The target was a spore coat protein U domain-containing protein from Rhizobacter sp. Root1221, possibly just one domain of it. Its binding site combined a stretch of β-strands, rich in aromatic and other nonpolar side chains, with neighbouring loops and a short helix. The binder was a helical minibinder of 78 residues.

Target sequence: MTTTQRAVSTALALGALLGVQGSACAASTTVHASICVAEDIIPATDLARGIDGLTNKSSETAYIACPIVRSKDPSAAGMHAFVSGFVPNGTLWCTLWSAKKSGGAIGQAFNFTGPGTFQLGNFLSQAEMPWQSVQSVECSLPPNAQLFNITVIL

Starting binder: SLQELAPTVAELAKNAIGGVSKKDYQRAKEAVKQLTDIYTKIMDDPEFEEEIELAEKLLIAAGALINAYEKQEAEANN

Co-folded model of the target and the binder:
């Protein structure tokens, strides 16, 4: 690590802790889960998009991918991503992915077993988000489970 | 608890001025796990607005420490 890179990373950590890094910055951005798309073959009518999010209406597990839309370049702090929703029965599995522009991906998995509402999160370091990489959350939705939104802290 | 994690992350940030040790890297990773657990419990409740803001700042700070260490290791391998 060069002296400049180390100094910038350390200053960012101290600035964030001391509250100096930006007087008008919103730390988080929340996006509606209707942005998510089905990965595999499911009937289009089995994935309902409503005002409050996305629902798996089928009797089978649905696999979806939710692109993360970034409002800023990745900071020296990396990225924290959170998913909220509801699972009436069974286990929801999600992976926070970072995919290189040239192919290949790194994932950080997390899960929730219902019944109930949930908030789940994971972290990708800046090293896991190389230049021009893209991030997403992939989830397996058990029947009648819902995703409401994705929240990102950069 | 957030009251315990705030001074812990502050200590880690102070220790990191000259670089992040492997021990403090692991402590930062653990702090991210604990902060994530706390944040997910409060992030939708406006009663906890101040705690939400603090948790977000602590998550950013702990993430920056993780990033600093990983960049140190990447440069050492070049």
């Amino acid at each position: 690590m060069t002296t400049t890179q180390r100094a910038v990373s350390t200053a960012l950590a101290l600035g964030a802790l001391l509250g100096v890094q930006g007087s008008a910055c919103a730390a988080s951005t929340t996006v509606h889960a209707s942005i998510c798309v089905a990965e595999d073959i499911i009937p289009a009518t089995d994935l309902a998009r409503g005002i409050d999010g996305l629902t798996n209406k089928s009797s089978e597990t649905a696999y979806i991918a939710c692109p993360i839309v970034r409002s800023k370049d990745p900071s020296a702090a990396g990225m924290h991503a959170f998913v909220s929703g509801f699972v009436p029965n069974g286990t929801l599995w999600c992976t926070l992915w970072s995919a290189k522009k040239s192919g290949g991906a790194i994932g950080q998995a997390f899960n929730f077993t219902g019944p109930g509402t949930f908030q789940l999160g994971n972290f990708l370091s800046q090293a896991e988000m190389p230049w021009q990489s893209v991030q997403s959350v992939e989830c397996s939705l058990p029947p009648n489970a819902q995703l409401f939104n994705i929240t990102v802290i950069l | 608890s957030l009251q315990e994690l705030a001074p812990t992350v502050a200590e880690l940030a102070k220790n990191a001025i000259g670089g992040v040790s492997k021990k403090d890297y692991q402590r930062a990773k653990e702090a991210v796990k604990q902060l994530t657990d706390i944040y997910t419990k409060i992030m939708d409740d406006p009663e906890f607005e101040e705690e939400i803001e603090l948790a977000e700042k602590l998550l950013i700070a702990a993430g920056a420490l993780i990033n600093a260490y990983e960049k140190q290791e990447a440069e050492a391998n070049n």

Every structure and every effect on binding described here was computed, not measured. All mutations were in the binder, and each variant was made from the running best and compared with it.

## Variant 1: positions 16 and 72

A16H+Q72V came out behind in the prediction. In the binder's first helix, the backbone of Ala16 had hydrogen-bonded to target Thr10, while Gln72 in the third helix had rested against target Met1. The variant could not be placed reliably on the target, so neither the bulkier histidine nor the shorter valine could be singled out.

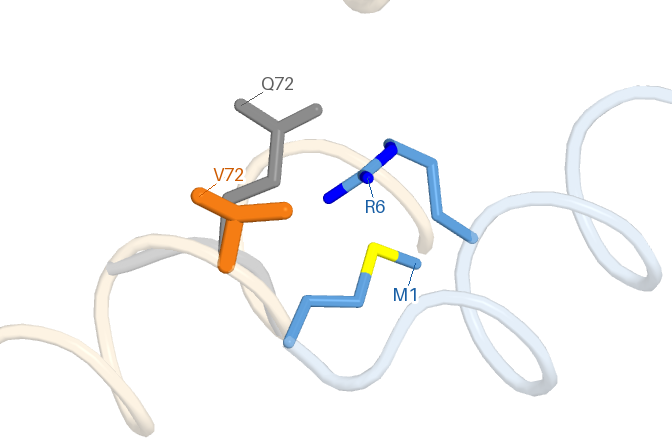
Q72V laid onto the earlier pose near target Met1 and Arg6, with the old side chain gray, the new one orange and target residues blue. Each close-up shows one of several predicted models, with close polar atoms joined by dashes; the description keeps to bonds found in a majority of the models.

## Variant 2: positions 56 and 75

Computed binding went down sharply with E56D+E75Q. Binder Glu56, in the third helix, had hydrogen-bonded to target Ser28 and lain against Ala27 and Ile153; binder Glu75 had touched target Met1. One mutation shortened an acidic side chain and the other removed a charge, but no dependable complex emerged to separate their effects.

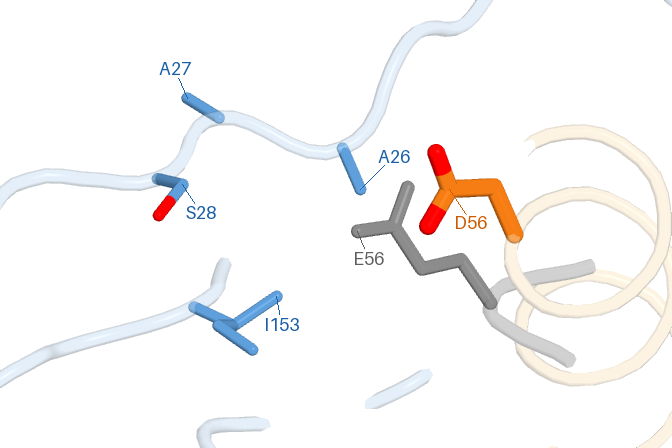
E56D beside target Ala27, Ser28 and Ile153.

## Variant 3: positions 32 and 59

V32H+L59H finished far behind in the prediction, with its placement uncertain. Binder Val32, in the second helix, and Leu59, in the third, had both leaned on target His80, and the Leu59 backbone had hydrogen-bonded to it. Surrounding that histidine with polar rings may have spoiled a snug nonpolar fit.

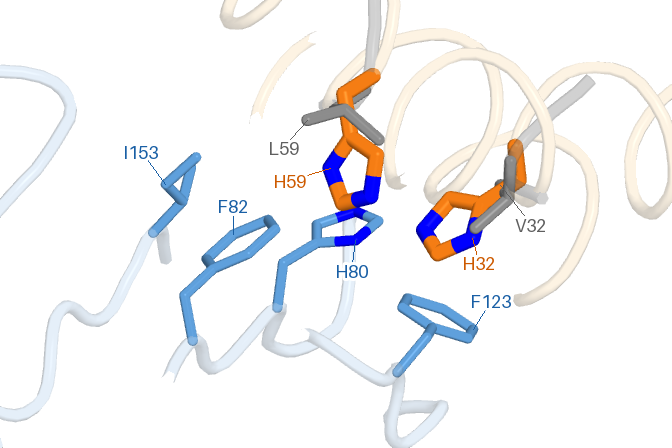
V32H+L59H laid onto the earlier pose around target His80, Phe82 and Phe123.

## Variant 4: position 67

N67S raised computed binding by a large margin and became the running best. Binder Asn67, in the third helix, had hydrogen-bonded to the backbone of target Ala76 and Gln126 while pressing against both, plus Ala77 and Ser125. Serine kept those hydrogen bonds but packed only against Gln126. Elsewhere, binder Ala61 left target Ala13, and binder Gln72 left target Met1. Having less contact evidently did no harm, perhaps because a small hydroxyl satisfied the same backbone groups with less crowding.

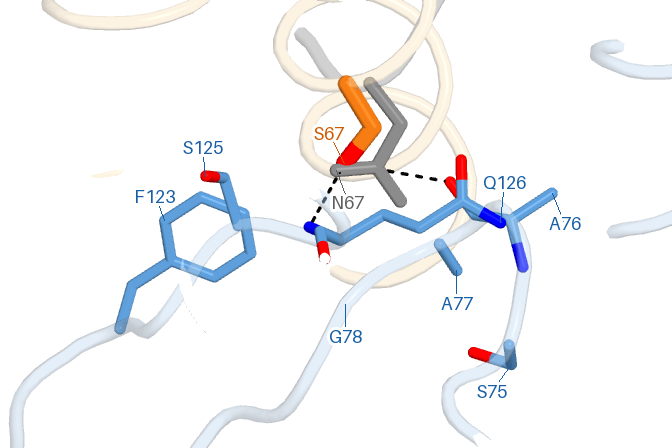
N67S among target Ala76, Ala77, Ser125 and Gln126.

## Variant 5: positions 43 and 60

With M43I+I60V, computed binding went down. Binder Met43, in the loop after the second helix, had spanned target Phe82, Gln119 and Thr151, whereas isoleucine reached only Gln119. Binder Ile60, in the third helix, had met target Ala16, Ala77 and Ile153; valine retained only Ala77. The binder shifted and its Thr36 settled against target Phe82, which apparently did not make up for the shorter reach of the new side chains.

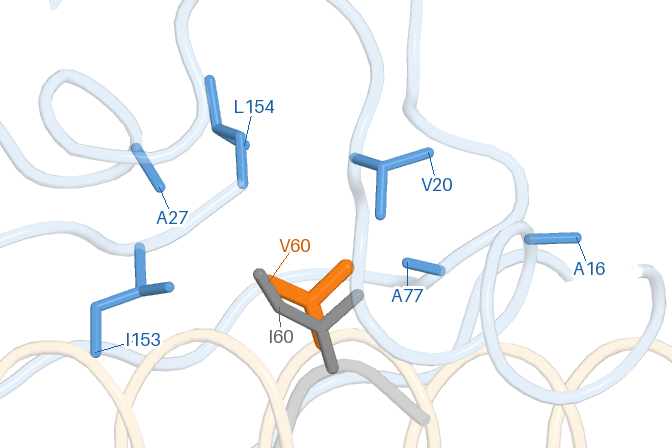
I60V near target Ala16, Ala77 and Ile153.

## Variant 6: position 3

Q3E left computed binding essentially unchanged and was not kept. Neither glutamine nor glutamate at this spot in the first helix made lasting contact with the target, which plausibly explained why the added charge mattered so little. A new contact between binder Gln72 and target Arg6 brought no evident benefit.

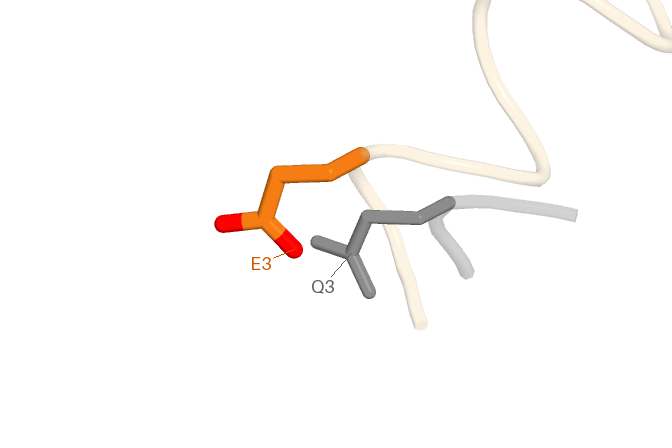
Q3E, with no target residue close enough to be drawn.

## Variant 7: positions 57 and 67

K57R+S67Q fell far behind in the prediction and had no well-defined binding position. Binder Lys57, in the third helix, had touched target Val20, and arginine preserved its charge. Glutamine may have been too long for the backbone hydrogen bonds that binder Ser67 made to target Ala76 and Gln126, although the pairing left that unproven.

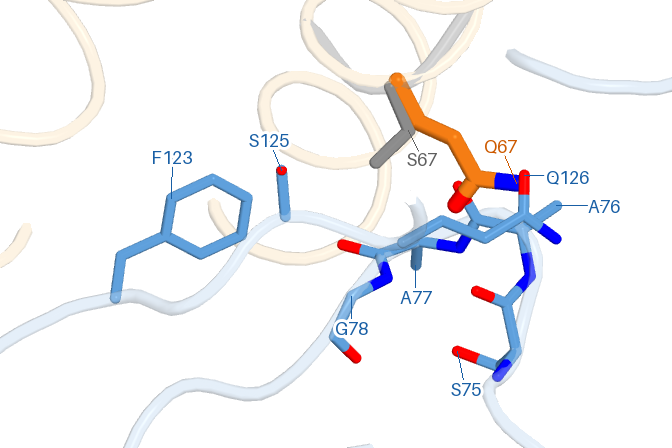
S67Q laid onto the earlier pose beside target Ala76, Ser125 and Gln126.

## Variant 8: positions 17 and 59

Computed binding dropped with I17L+L59F, despite some added packing. In the first helix, binder Leu17 kept isoleucine's contact with target Thr10 and also reached Leu14. Binder Phe59 preserved leucine's packing and backbone hydrogen bond with target His80, and extended to Phe82 and Ile153. Binder Ile60 gained target Ala26, while binder Thr40 lost target Leu120. These contacts did not readily explain the decline.

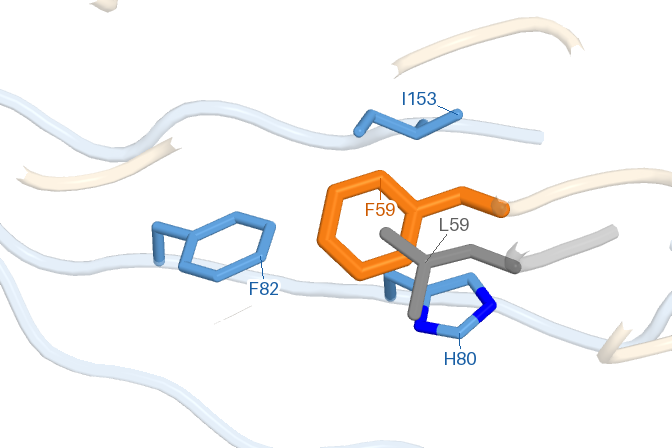
L59F against target His80, Phe82 and Ile153.

## Variant 9: position 56

E56D alone came out far behind in the prediction. Binder Asp56 still touched target Ile153 and traded Ala27 for Ala26, but the hydrogen bond to Ser28 was gone. Since the charge was the same, the likely cause was reach: aspartate is one methylene shorter than glutamate. This mutation could also have accounted for the drop in variant 2.

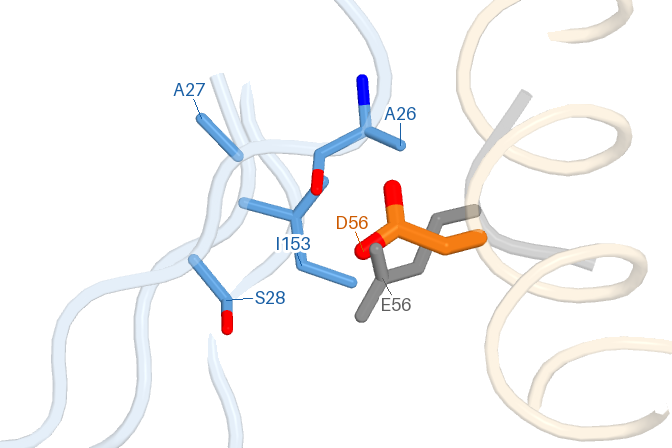
E56D near target Ala26, Ala27, Ser28 and Ile153.

## Variant 10: positions 32 and 36

V32L+T36S came out ahead in the prediction, and both mutations joined N67S in the running best. Like valine, binder Leu32 lay against target His80 and Phe123. One helical turn along, binder Thr36 had only grazed target Phe82 and Gly121, whereas serine sat against Phe82. Binder Thr40 lost target Leu120. Replacing two β-branched residues may have eased the second helix onto this aromatic surface, but neither mutation was tested alone.

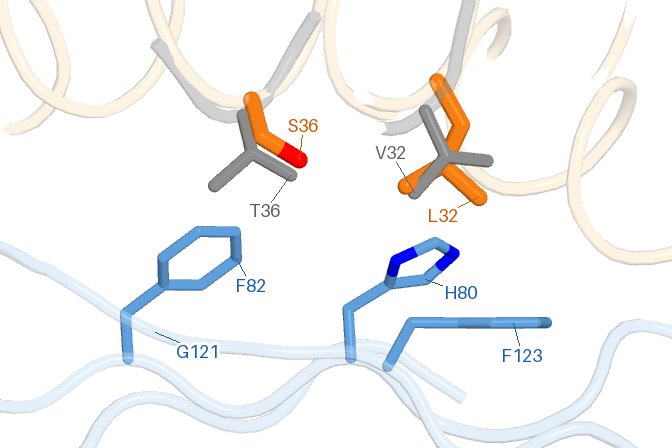
V32L+T36S facing target His80, Phe82, Gly121 and Phe123.

## Variant 11: position 40

T40D sent computed binding steeply down, leaving no trustworthy model of the complex. Binder Thr40, late in the second helix, had nestled against target Phe82 and Gln119. Aspartate removed its methyl group and probably put a charge against the aromatic ring, where shedding water would be costly.

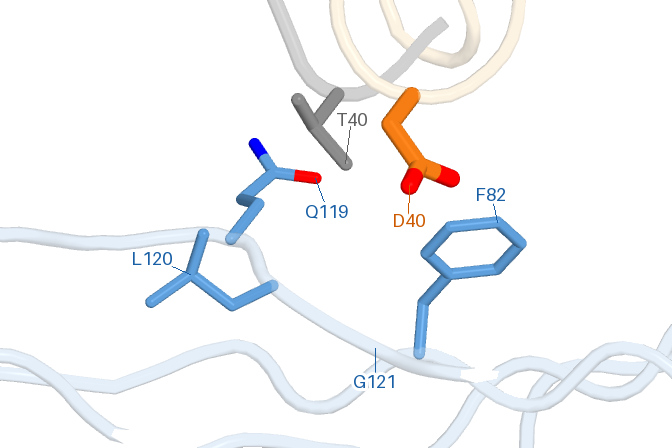
T40D laid onto the earlier pose near target Phe82, Gln119 and Leu120.

## Variant 12: positions 57 and 68

K57A+A68K came out about level in the prediction and was set aside. Binder Lys57 had only brushed target Gln21, and alanine was similarly marginal against Ala11 and Leu12. Binder Ala68 had no regular partner, while lysine just skimmed target Leu18. The binder moved, bringing its Leu54 onto target Ala7 and its Ala64 and Leu65 onto target Leu18. These contacts with the target's N-terminal stretch seemed to offer little net gain.

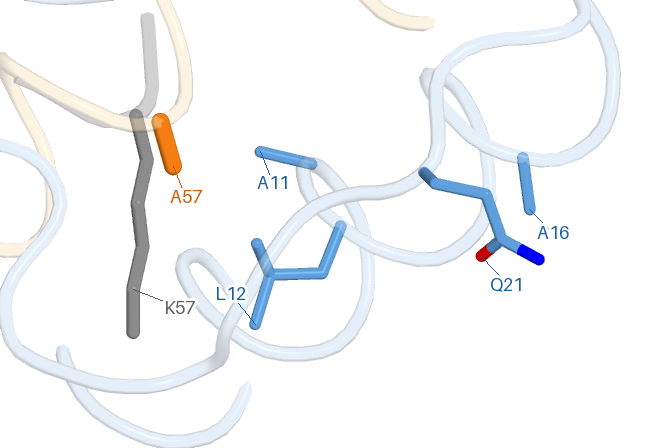
K57A near target Ala11, Leu12 and Gln21.

## Variant 13: positions 60 and 67

Computed binding fell a long way with I60D+S67Q, and the complex was too uncertain to inspect. Aspartate put a short, charged side chain where binder Ile60 had covered target Ala77 and Ile153. Glutamine again replaced the compact Ser67 that bonded to the target backbone at Ala76 and Gln126. Either could have been responsible.

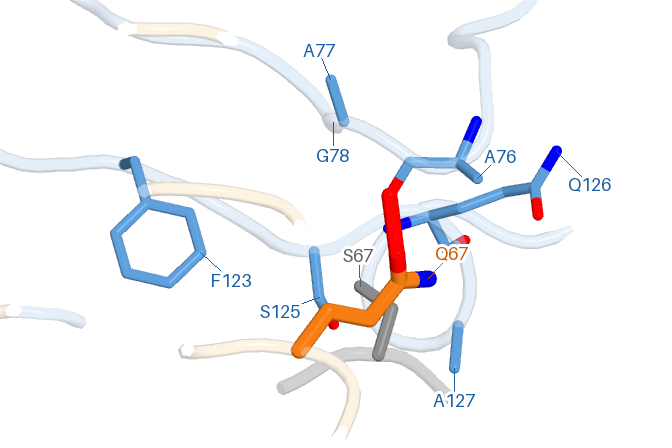
S67Q beside target Ala76, Ala77 and Gln126.

## Variant 14: positions 13 and 40

A13L+T40L landed far behind in the prediction. Binder Ala13, in the first helix, had sat against target Leu14, but leucine found no stable partner. Binder Leu40 kept threonine's contacts with target Phe82 and Gln119 and added Leu120. The binder shifted, and its Met43 came off target Phe82. Extra bulk at either position may have pushed it out of place.

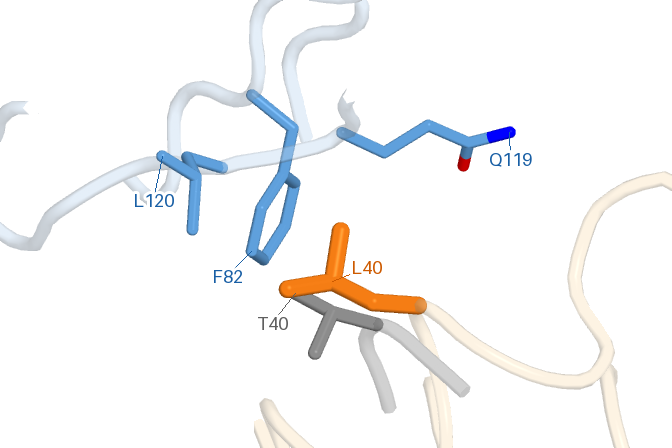
T40L against target Phe82, Gln119 and Leu120.

## Variant 15: positions 17 and 67

With I17L+S67N, computed binding went down heavily. Neither residue at binder position 17 held a contact with the target. Binder Asn67 kept serine's backbone hydrogen bonds to target Ala76 and Gln126, made a further bond to Gln126 and added packing on Ala76. Those contacts did not explain the loss, but variant 4 had isolated the advantage of serine, making the reversal the likelier cause.

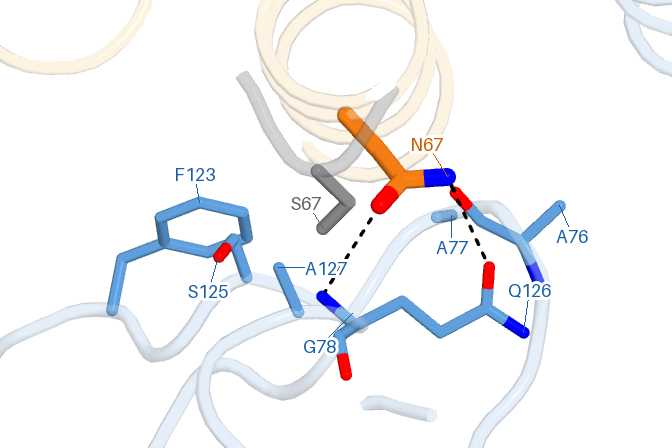
S67N among target Ala76, Ser125 and Gln126.

## Variant 16: positions 57 and 60

K57E+I60R raised computed binding and became the running best. Binder Glu57 gave up lysine's faint contact with target Gln21. Binder Arg60 kept isoleucine's packing on target Ala77 and Ile153, and also reached the chain's last residue, Leu154, hydrogen-bonding to its backbone. As the binder shifted, its Ala64 and Ser67 packed against target Ala76 instead of Ala77 and Gln126, respectively, and its Met43 left target Phe82. Arginine's long nonpolar stem and polar tip offered a plausible explanation, though Glu57 may have contributed.

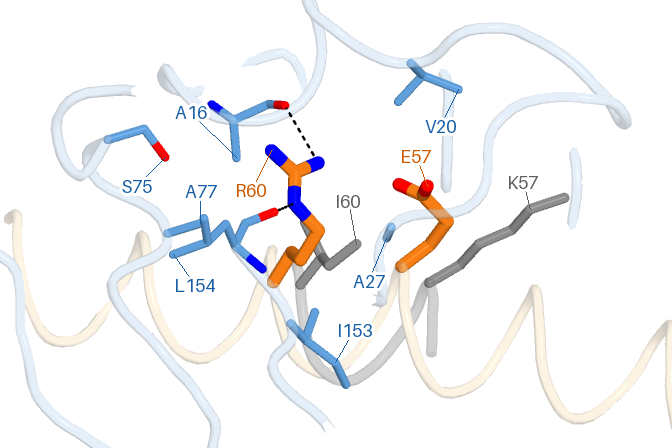
K57E+I60R near target Ala77, Ile153 and Leu154.

## Variant 17: position 13

A13M came out far behind in the prediction, without a convincing placement on the target. Binder Ala13 had fitted its methyl group against target Leu14. Together with the leucine in variant 14, this suggested little room for a large side chain, even a flexible one.

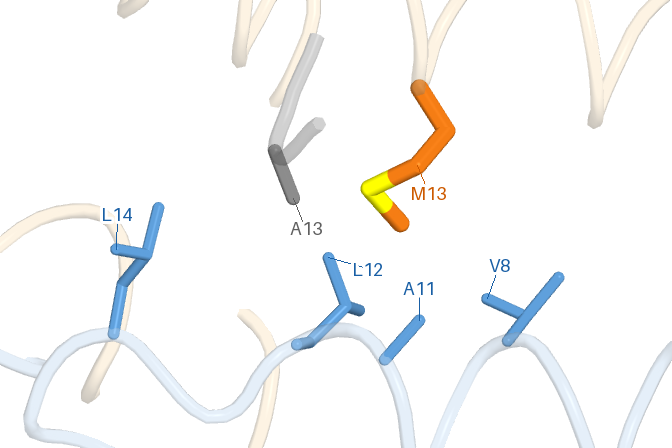
A13M laid onto the earlier pose near target Ala11, Leu12 and Leu14.

## Variant 18: positions 10 and 39

Computed binding dropped markedly with A10Q+Y39F, and the binding position became unreliable. Binder Ala10, in the first helix, had no persistent target contact, while binder Tyr39, in the second, had packed against target Phe82 and Ile153. Phenylalanine kept the ring but lacked the hydroxyl. No hydrogen bond from that hydroxyl to the target had been seen, so the contacts left the loss unexplained.

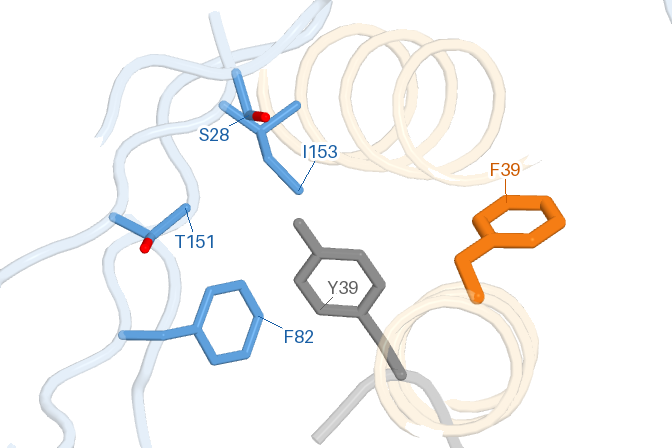
Y39F laid onto the earlier pose near target Ser28, Phe82 and Ile153.

## The overall best and its interface

The best design was variant 16, carrying V32L+T36S+K57E+I60R+N67S. It came out far ahead of the start in the prediction, with a confidently modelled interface.

Final binder: SLQELAPTVAELAKNAIGGVSKKDYQRAKEALKQLSDIYTKIMDDPEFEEEIELAEELLRAAGALISAYEKQEAEANN

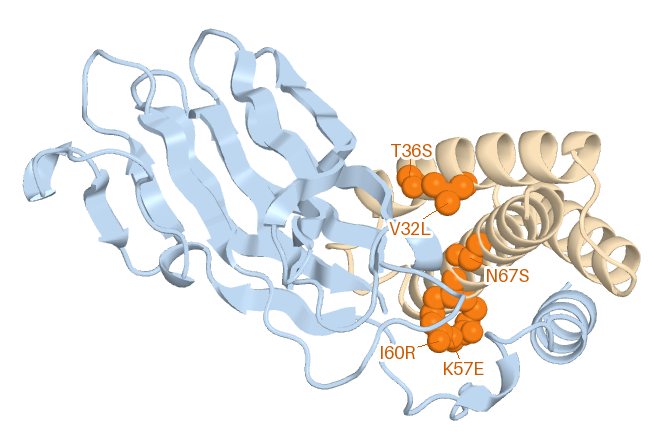
The final complex, with the target pale blue, the binder pale orange and side chains that differ from the start as orange spheres.

The predictions favored a close, largely nonpolar fit over the target's strands. Binder Leu32 and Leu59 covered target His80, binder Leu32 and Ile66 met target Phe123, and binder Ser36, Tyr39 and Thr40 gathered on target Phe82. Binder Met43 reached target Gln119 and Thr151.

Around that patch, they favored polar side chains of suitable length. The clearest cases were a small serine at binder position 67, bonding to the target backbone at Ala76 and Gln126, and a glutamate at 56, long enough to reach target Ser28. Arginine at 60, introduced with Glu57, combined packing with a bond to the target's Leu154 backbone. Binder Asp44 and Glu70 bonded to target Gln119 and Ser125 but were never varied.

The predictions argued against bulk at binder position 13, aspartate at 40 or 56, and asparagine at 67. From paired mutations only, they also disfavored glutamine at 67, histidines around target His80, and shorter side chains at 43 and 60. Added contacts alone were a poor guide: the predictions favored side chains sized to the space available.